# Side-chain swaps in a minibinder against a methyltransferase

How can a small helical protein grip a surface that mixes greasy side chains with charged ones? Nonpolar groups gain from being buried, while charged groups give up water at a cost that a suitable partner must repay. This site, on a class I SAM-dependent methyltransferase from Verrucomicrobiota, presents both problems to a 92-residue minibinder.

Target sequence: MDFGLGPWFSNRAWQFLSQCAWPGEQGRRGVKWFDRVIRNWRIRKALPHLDKAKRVLDVGCGDGTLMRRLAGDDFIGVGIDPRLAKPQDVPGVQFVRGNFPDDLPACESFEVIAMLAVIEHVPEGAKPAWAVACHRLLGIGGRVVLTVPSPRVDAILAVLRFFRLADGMALEEHHGFNPGEVTPLFESAGFRLATHKTFQLGLNNLFVFTKND

Starting binder: MSKEEFKELFKEFFKNFFKNQEIFDRFAKRKKKEFIENGGDLDDPEDYIKFKKSLRKTYKLQDEIDDEIEKELFKIFGSKEKFWEKVDKFLK

Computed backbone of the complex, before any changes:
């Protein structure tokens, strides 16, 4: 069916993709697949800011997917998550079931700290202490790499459900946290904003902060 | 733009986006199978790192295509902001 989208379909990649069938999804299996897609997309956007670092802390590491992507020669990683889900062993990586920052074992300073889809779940009163902890845990020139979803995700879900395009794509509940709060939070803790980009139709934000001297 | 035209553009975008993810999932799964069939052991740390390095180009290509799909959608609406204006208008 052609809806006058000629310029959109003149791209060879688009012509190939437009002929493929929809992924047929049933209930919870479709939900798990979609959640994995969204998580992996966040990681792909963060990787260029992480993949040269040799000492990385992953706050909210989950099943260890980011650490598995970063592992390499001379890599040292720490993943911390209170709901740690039995990650597979990763060369050079220690996983800690516990609460950031208090449950981190004593360790050398990190080059980069990652917080992918994490800060929006931290209670407002605790957020400043988390930013201060990041500053303390980073070496000279250290960075924090975050992703933070937009509250506009609920609007997209509403459109998908209205058109019955989400019947097999139940999505996780999203929080109303304003990404505009991230910059002043980290600047107040001794960071400067190095990068702010949007992705996923503008539904997600990538922030990179550099530690001030 | 009518509601019907908006629906079809929105549907086509998500169809193409999800299809791209499925293609790359199959590609990664095939590379894993080939690595194991060629004697790779993903429980061995050195083989694990070798396999993950072999997927780097695949993930980079996936990201580039995802970005291109998004750019084409915004061009159809004129901008990201105009796309969201249409979404907001539709939900009224």
């Amino acid at each position: 069916m052609d809806f006058g989208l000629g310029p959109w379909f003149s791209n060879r990649a688009w012509q190939f993709l437009s002929q493929c069938a929809w992924p047929g999804e049933q209930g919870r299996r479709g939900v798990k697949w979609f959640d994995r897609v969204i998580r992996n997309w966040r990681i792909r956007k963060a990787l260029p800011h992480l993949d040269k670092a040799k000492r990385v802390l992953d706050v909210g590491c989950g099943d260890g997917t980011l650490m598995r992507r970063l592992a390499g020669d001379d890599f040292i990683g720490v993943g911390i998550d209170p709901r740690l889900a039995k990650p597979q062993d990763v060369p050079g990586v220690q996983f800690v079931r516990g609460n950031f920052p208090d449950d981190l074992p004593a360790c050398e300073s990190f080059e980069v700290i990652a917080m992918l889809a994490v800060i929006e779940h931290v209670p407002e009163g605790a957020k400043p202490a988390w930013a201060v902890a990041c500053h303390r845990l980073l070496g000279i020139g250290g960075r924090v790499v975050l992703t933070v979803p937009s509250p506009r995700v609920d609007a997209i879900l509403a459109v998908l459900r209205f058109f019955r395009l989400a019947d097999g794509m139940a999505l996780e509940e999203h929080h109303g946290f304003n990404p505009g709060e991230v910059t002043p939070l980290f600047e107040s803790a001794g960071f400067r904003l190095a990068t702010h980009k949007t992705f996923q139709l503008g539904l997600n934000n990538l922030f990179v902060f550099t530690k001030n001297d | 733009m009518s509601k019907e035209e908006f629906k079809e553009l929105f549907k086509e975008f998500f169809k193409n986006f999800f299809k791209n993810q499925e293609i790359f999932d199959r590609f990664a799964k095939r590379k894993k199978k080939e690595f194991i069939e060629n004697g790779g052991d993903l429980d061995d740390p050195e083989d694990y790192i070798k396999f993950k390095k072999s997927l780097r180009k695949t993930y980079k290509l996936q990201d580039e295509i995802d970005d291109e799909i998004e750019k084409e959608l915004f061009k159809i609406f004129g901008s990201k902001e105009k796309f969201w204006e249409k979404v907001d208008k539709f939900l009224k």

All structures here are computed, and whether a swap helps or hurts binding is a prediction that no experiment has checked. Each design is built from, and compared with, the best one so far, called the current lead. Swaps always refer to the binder.

## Design 1: F10L

Q: What happens when leucine replaces this phenylalanine in helix 1?

A: Predicted affinity is about the same, so the start remains the current lead. F10 rests against target I156, V159 and L160, whereas L10 meets target F163. Either side chain finds a nonpolar partner, which may explain the tolerance.

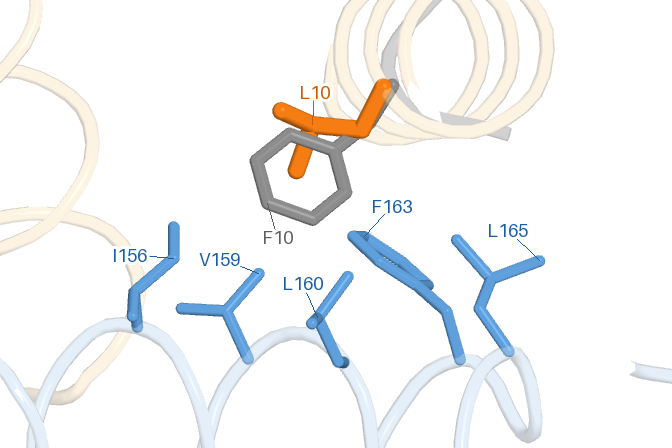
F10L beside target I156, V159, L160 and F163, with the old side chain gray, the new one orange and target residues blue. Only one of the repeated predictions is pictured each time, with dashes for its possible hydrogen bonds; a bond that most other predictions lack is treated as absent in the text.

## Design 2: E22V

Q: How does a valine fare in place of this helix 1 glutamate?

A: Predicted binding hardly changes, and the swap is dropped. E22 only grazes target P23 and W33, while V22 settles against target C20 and W33. Any gain may be offset by binder K29 coming near the like charge of target R36.

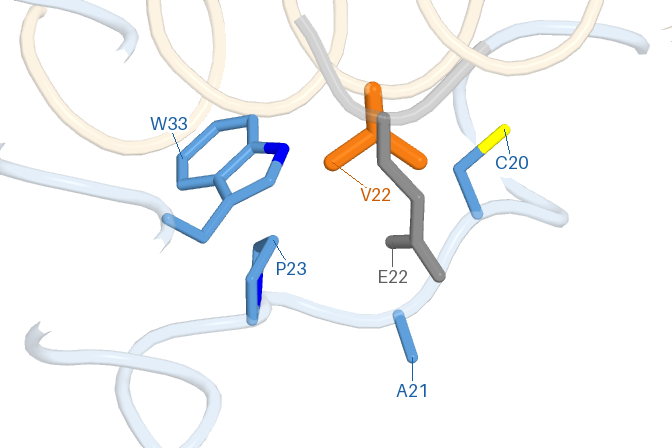
E22V with target C20, A21, P23 and W33.

## Design 3: F90I

Q: What follows from trading a helix 3 ring for isoleucine?

A: Predicted affinity holds level, so the current lead stays. F90 lies against target V159, F162 and F163, and I90 keeps no stable contact. That packing appears dispensable, although the contacts do not show why.

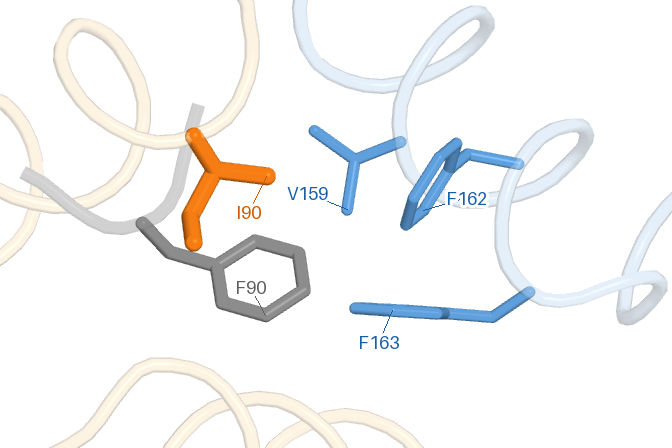
F90I with target V159, F162 and F163.

## Design 4: K52E

Q: What does reversing this charge in helix 2 do?

A: Predicted affinity increases, and this design becomes the current lead. K52 merely brushes target R68, another positive side chain. E52 lies against that arginine and forms a salt bridge, plausibly replacing repulsion with attraction. Elsewhere, binder Q21 gains a hydrogen bond to target R44.

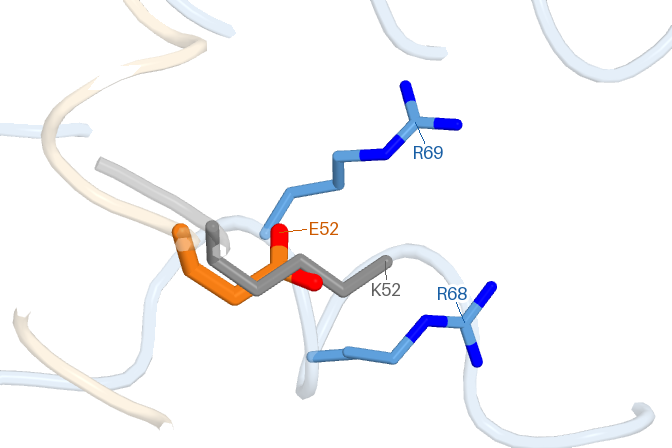
K52E with target R68 and R69.

## Design 5: Q62Y+W84K+D88K

Q: How does the binder respond to a tyrosine in helix 2 and two lysines in helix 3?

A: Predicted binding is far weaker, and the swaps are discarded. In the current lead, Q62 hydrogen-bonds to target R44. W84 covers target R152, I156 and L203 and hydrogen-bonds to the backbone of target L201, while D88 pairs with target R152.

The variant cannot be placed reliably, so its contacts are unknown. Losing a large ring and putting positive charges near an arginine could both be costly, but no swap is isolated.

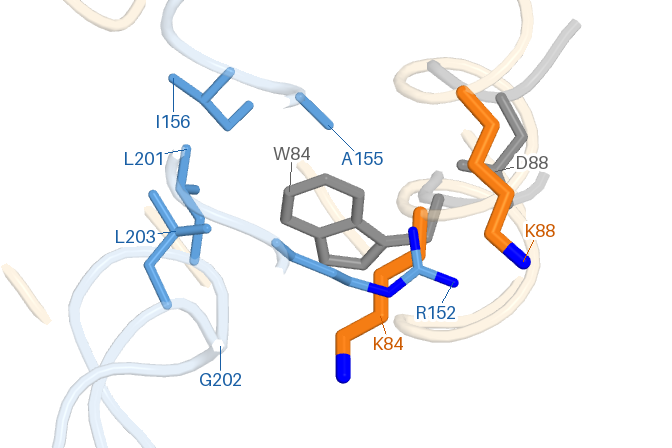
W84K+D88K laid onto the earlier design's pose, with target R152, I156, L201 and L203.

## Design 6: K92Q

Q: What is the effect of a neutral side chain at the binder's C-terminus?

A: The swap is expected neither to help nor to hurt, and is not kept. Neither lysine nor glutamine makes lasting contact with the target, consistent with a position outside the interface.

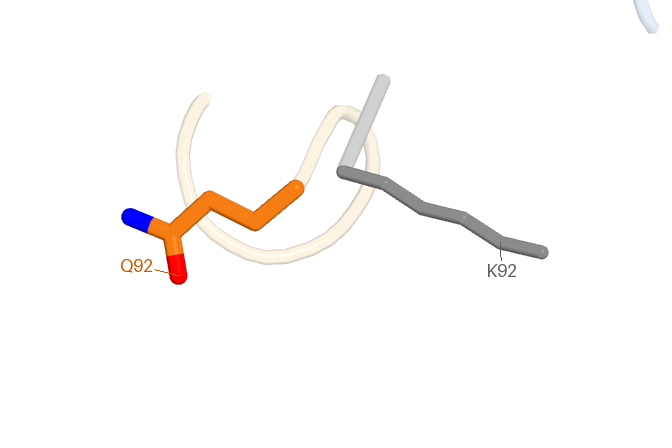
K92Q, with no target residue close enough to be drawn.

## Design 7: F17Y+E70F

Q: What comes of a hydroxyl on a helix 1 ring and a new ring in helix 2?

A: The pair is predicted to impair binding, so the current lead stands. Y17 rests on target W41, as F17 does. F70 lies against target Q200 and L201 but cannot make the hydrogen bond from E70 to the target L201 backbone. That loss may matter, though the pose also shifts and the two swaps cannot be separated.

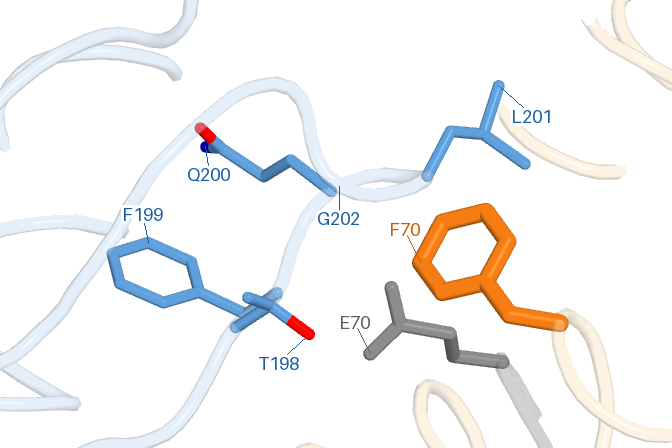
E70F with target T198, F199, Q200, L201 and G202.

## Design 8: Y48Q+E52Q

Q: How do two glutamines fare in helix 2?

A: Predicted affinity is essentially unchanged, and neither is adopted. Y48 sits against target R68 and P91, whereas Q48 only skims target R68 and Q88. Q52 gives up the salt bridge and leans on target R69. The benefit of K52E may therefore come more from removing lysine than from forming the bridge, although the second swap clouds the comparison.

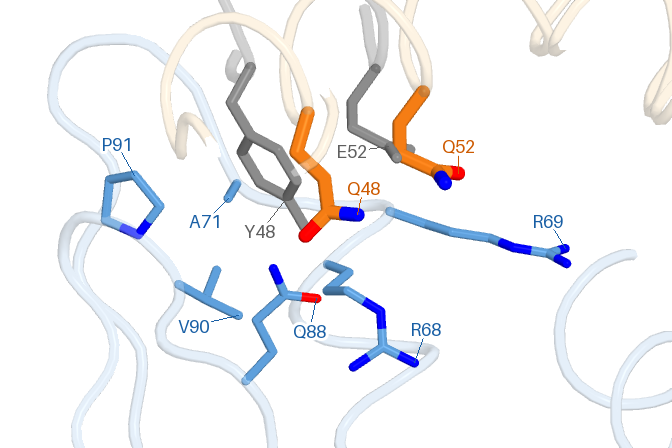
Y48Q+E52Q with target R68, R69, Q88 and P91.

## Design 9: F10L+Q21D

Q: What happens when leucine at position 10 is joined by an aspartate further along helix 1?

A: Predicted binding is much stronger, making this the current lead. L10 again exchanges target I156, V159 and L160 for F163. D21 keeps the contact with target V37 but loses Q21's hydrogen bond to target R44. Binder F18 also reaches target V37, and binder K19 reaches target W22.

F10L alone makes little difference in design 1, which points to Q21D or the combination. An acid may suit the nearby target arginines, but these contacts do not explain so large a gain.

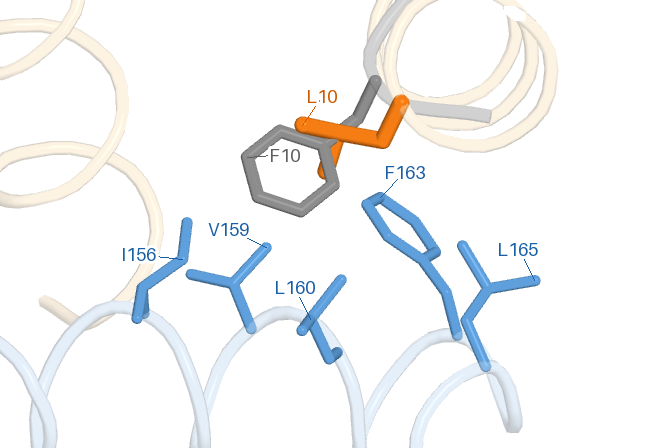
F10L with target I156, V159, L160, F163 and L165.

## Design 10: I23W+I49R

Q: What results from replacing isoleucines in helices 1 and 2 with larger residues?

A: Predicted affinity decreases, and both isoleucines stay. W23 keeps target C20 and trades target L17 for F16. R49 retains target A71 and G72 but loses the contact I49 makes with target P91. Arginine gains no salt bridge and may suit this loop poorly, though the tryptophan could equally be responsible.

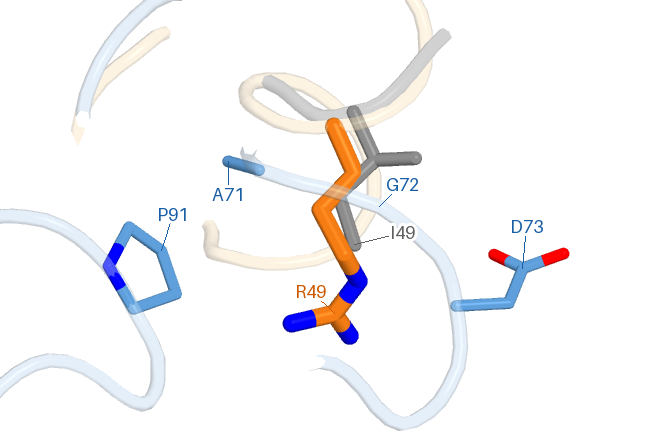
I49R with target A71, G72, D73 and P91.

## Design 11: F24Y+I49Y+Y59W

Q: How do three aromatic swaps across helices 1 and 2 play out?

A: Together they are expected to hurt, leaving the current lead in place. Position 24 has no persistent target contact with either ring. Y49 picks up target L70 but, like R49, loses target P91. W59 adds target R44 to the L47 and R69 contacts of Y59.

The pose shifts, and binder E46 approaches the like charge of target D73. The added bulk may disturb the fit, though no single swap can be blamed.

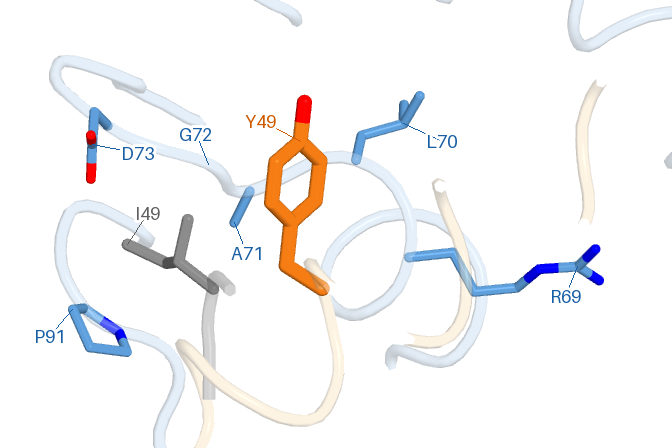
I49Y with target L70, A71, G72, D73 and P91.

## Design 12: F6L+F13L+F18K

Q: What happens when helix 1 exchanges three phenylalanines for two leucines and a lysine?

A: Predicted affinity is lower, so none is carried forward. L6 loses the hold of F6 on target V159 and F163, and L13 only grazes target L201, where F13 rests. F18 nestles against target W33, F34 and V37, while K18 meets target F16 and W33. The pose moves too. Reduced nonpolar packing is a likely cause, but the responsible position is unclear.

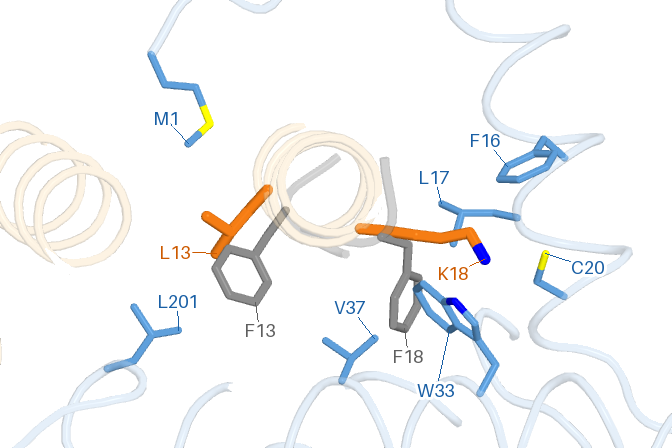
F18K+F13L with target F16, W33, V37 and L201.

## Design 13: L10F+Y48R+D66P

Q: What follows from restoring F10 while placing arginine and proline in helix 2?

A: Predicted affinity decreases sharply, and the design is set aside. In the current lead, L10 touches target F163, Y48 lies on target R68, A71 and P91, and D66 pairs with target R44. No trustworthy pose emerges for the variant. Proline could distort the helix as well as remove a salt bridge, and R48 could repel target R68, but these remain inferences.

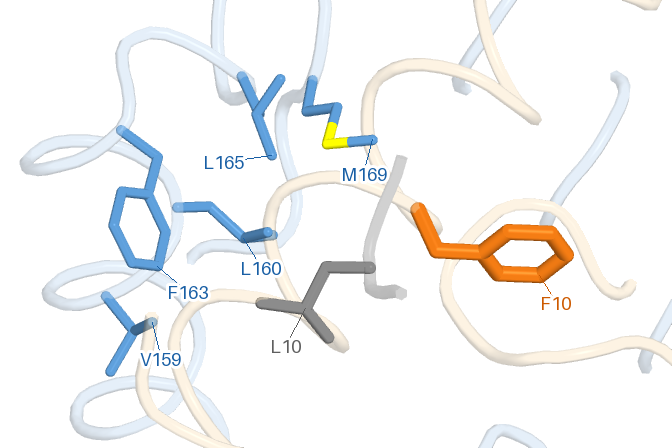
L10F laid onto the earlier design's pose, with target V159, L160, F163 and L165.

## Design 14: F18K+E72S

Q: How does lysine at position 18 fare alongside a serine in helix 2?

A: Predicted binding is weaker, and the current lead is retained. K18 keeps target W33 but loses target F34 and V37. S72 just brushes target W8 and F9, whereas E72 lies against target W8. Either loss could contribute, although F18K is shared with design 12.

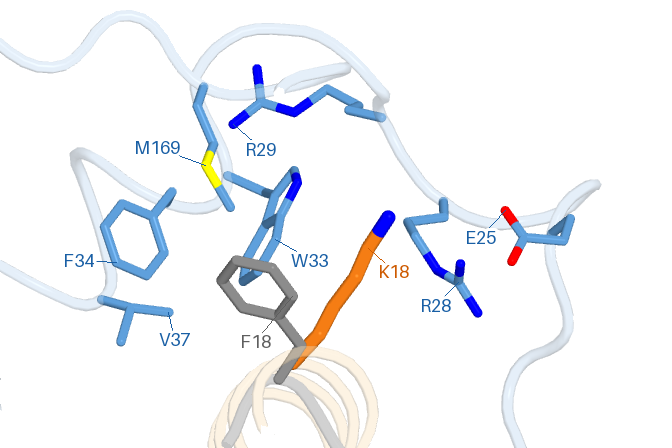
F18K with target R29, W33, F34, V37 and M169.

## Design 15: S2T+F13T+D25E

Q: What do two threonines and a longer acid do in and just before helix 1?

A: They are predicted to improve binding, and this becomes the current lead. Position 2 stays clear of the target. T13 still touches target L201, and binder F14 now joins it, so a ring at 13 seems unnecessary. D25 scarcely reaches target R36, whereas E25 lies against it and forms a salt bridge. The extra reach is a plausible benefit, but the swaps share the credit.

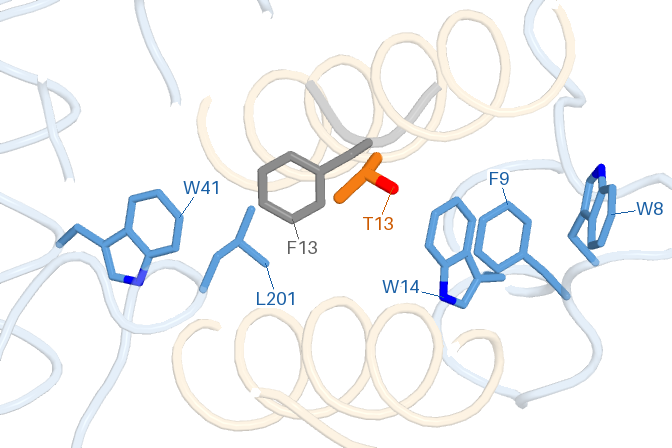
F13T with target W8, F9, W14, W41 and L201.

## Design 16: F18K+K92Q

Q: What happens when lysine at 18 is paired with the C-terminal glutamine?

A: Predicted affinity is lower, so the current lead is unchanged. F18 contacts target W33, F34, V37 and M169, of which K18 keeps only W33. Position 92 remains away from the target, and K92Q alone is neutral in design 6. F18K is therefore the likely cause, presumably because a flexible, charged chain covers this greasy patch poorly.

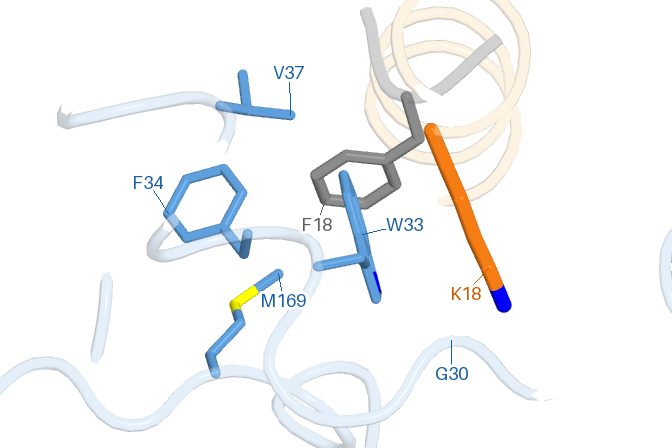
F18K with target W33, F34, V37 and M169.

## The resulting binder

Design 15 is the best overall, carrying S2T+F10L+F13T+Q21D+D25E+K52E. Its predicted binding is far stronger than that of the start, and its interface is modelled with confidence.

Final binder: MTKEEFKELLKETFKNFFKNDEIFERFAKRKKKEFIENGGDLDDPEDYIKFEKSLRKTYKLQDEIDDEIEKELFKIFGSKEKFWEKVDKFLK

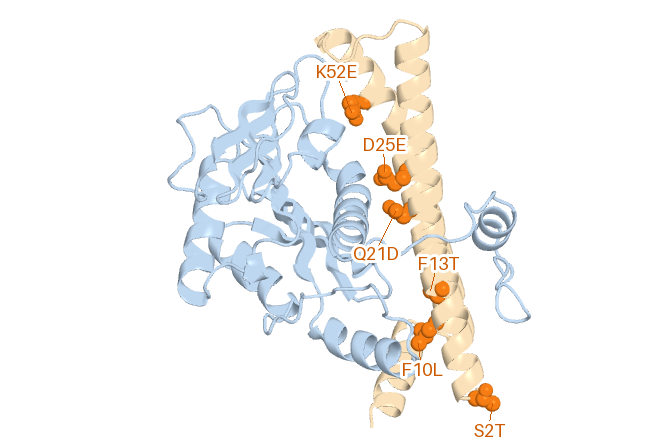
The whole final complex, with the target pale blue, the binder pale orange and side chains that differ from the start as orange spheres.

## What this target wants from a binder

The predictions favor nonpolar side chains on the target's greasy patches. The clearest case is binder F18 against target W33, F34, V37 and M169. Binder F17 on target W41, I49 on target P91 and W84 on target I156 and L203 also look worth keeping, although each is changed only alongside other swaps. Smaller residues are tolerated at binder positions 10, 13 and 90.

Near the target's positive charges, the predictions favor acids. In the final model, binder D21 and E25 pair with target R36, E52 with target R68, D66 with target R44, D63 and D67 with target K45, and D88 with target R152. Neutral glutamine may also serve at 52. Binder E70 supplies hydrogen bonds to the backbone of target Q200 and L201.

The predictions argue against lysine at binder positions 18 and 52. More tentatively, they disfavor positive charges at 48, 84 and 88, larger residues at 49, a ring at 70 and proline within helix 2.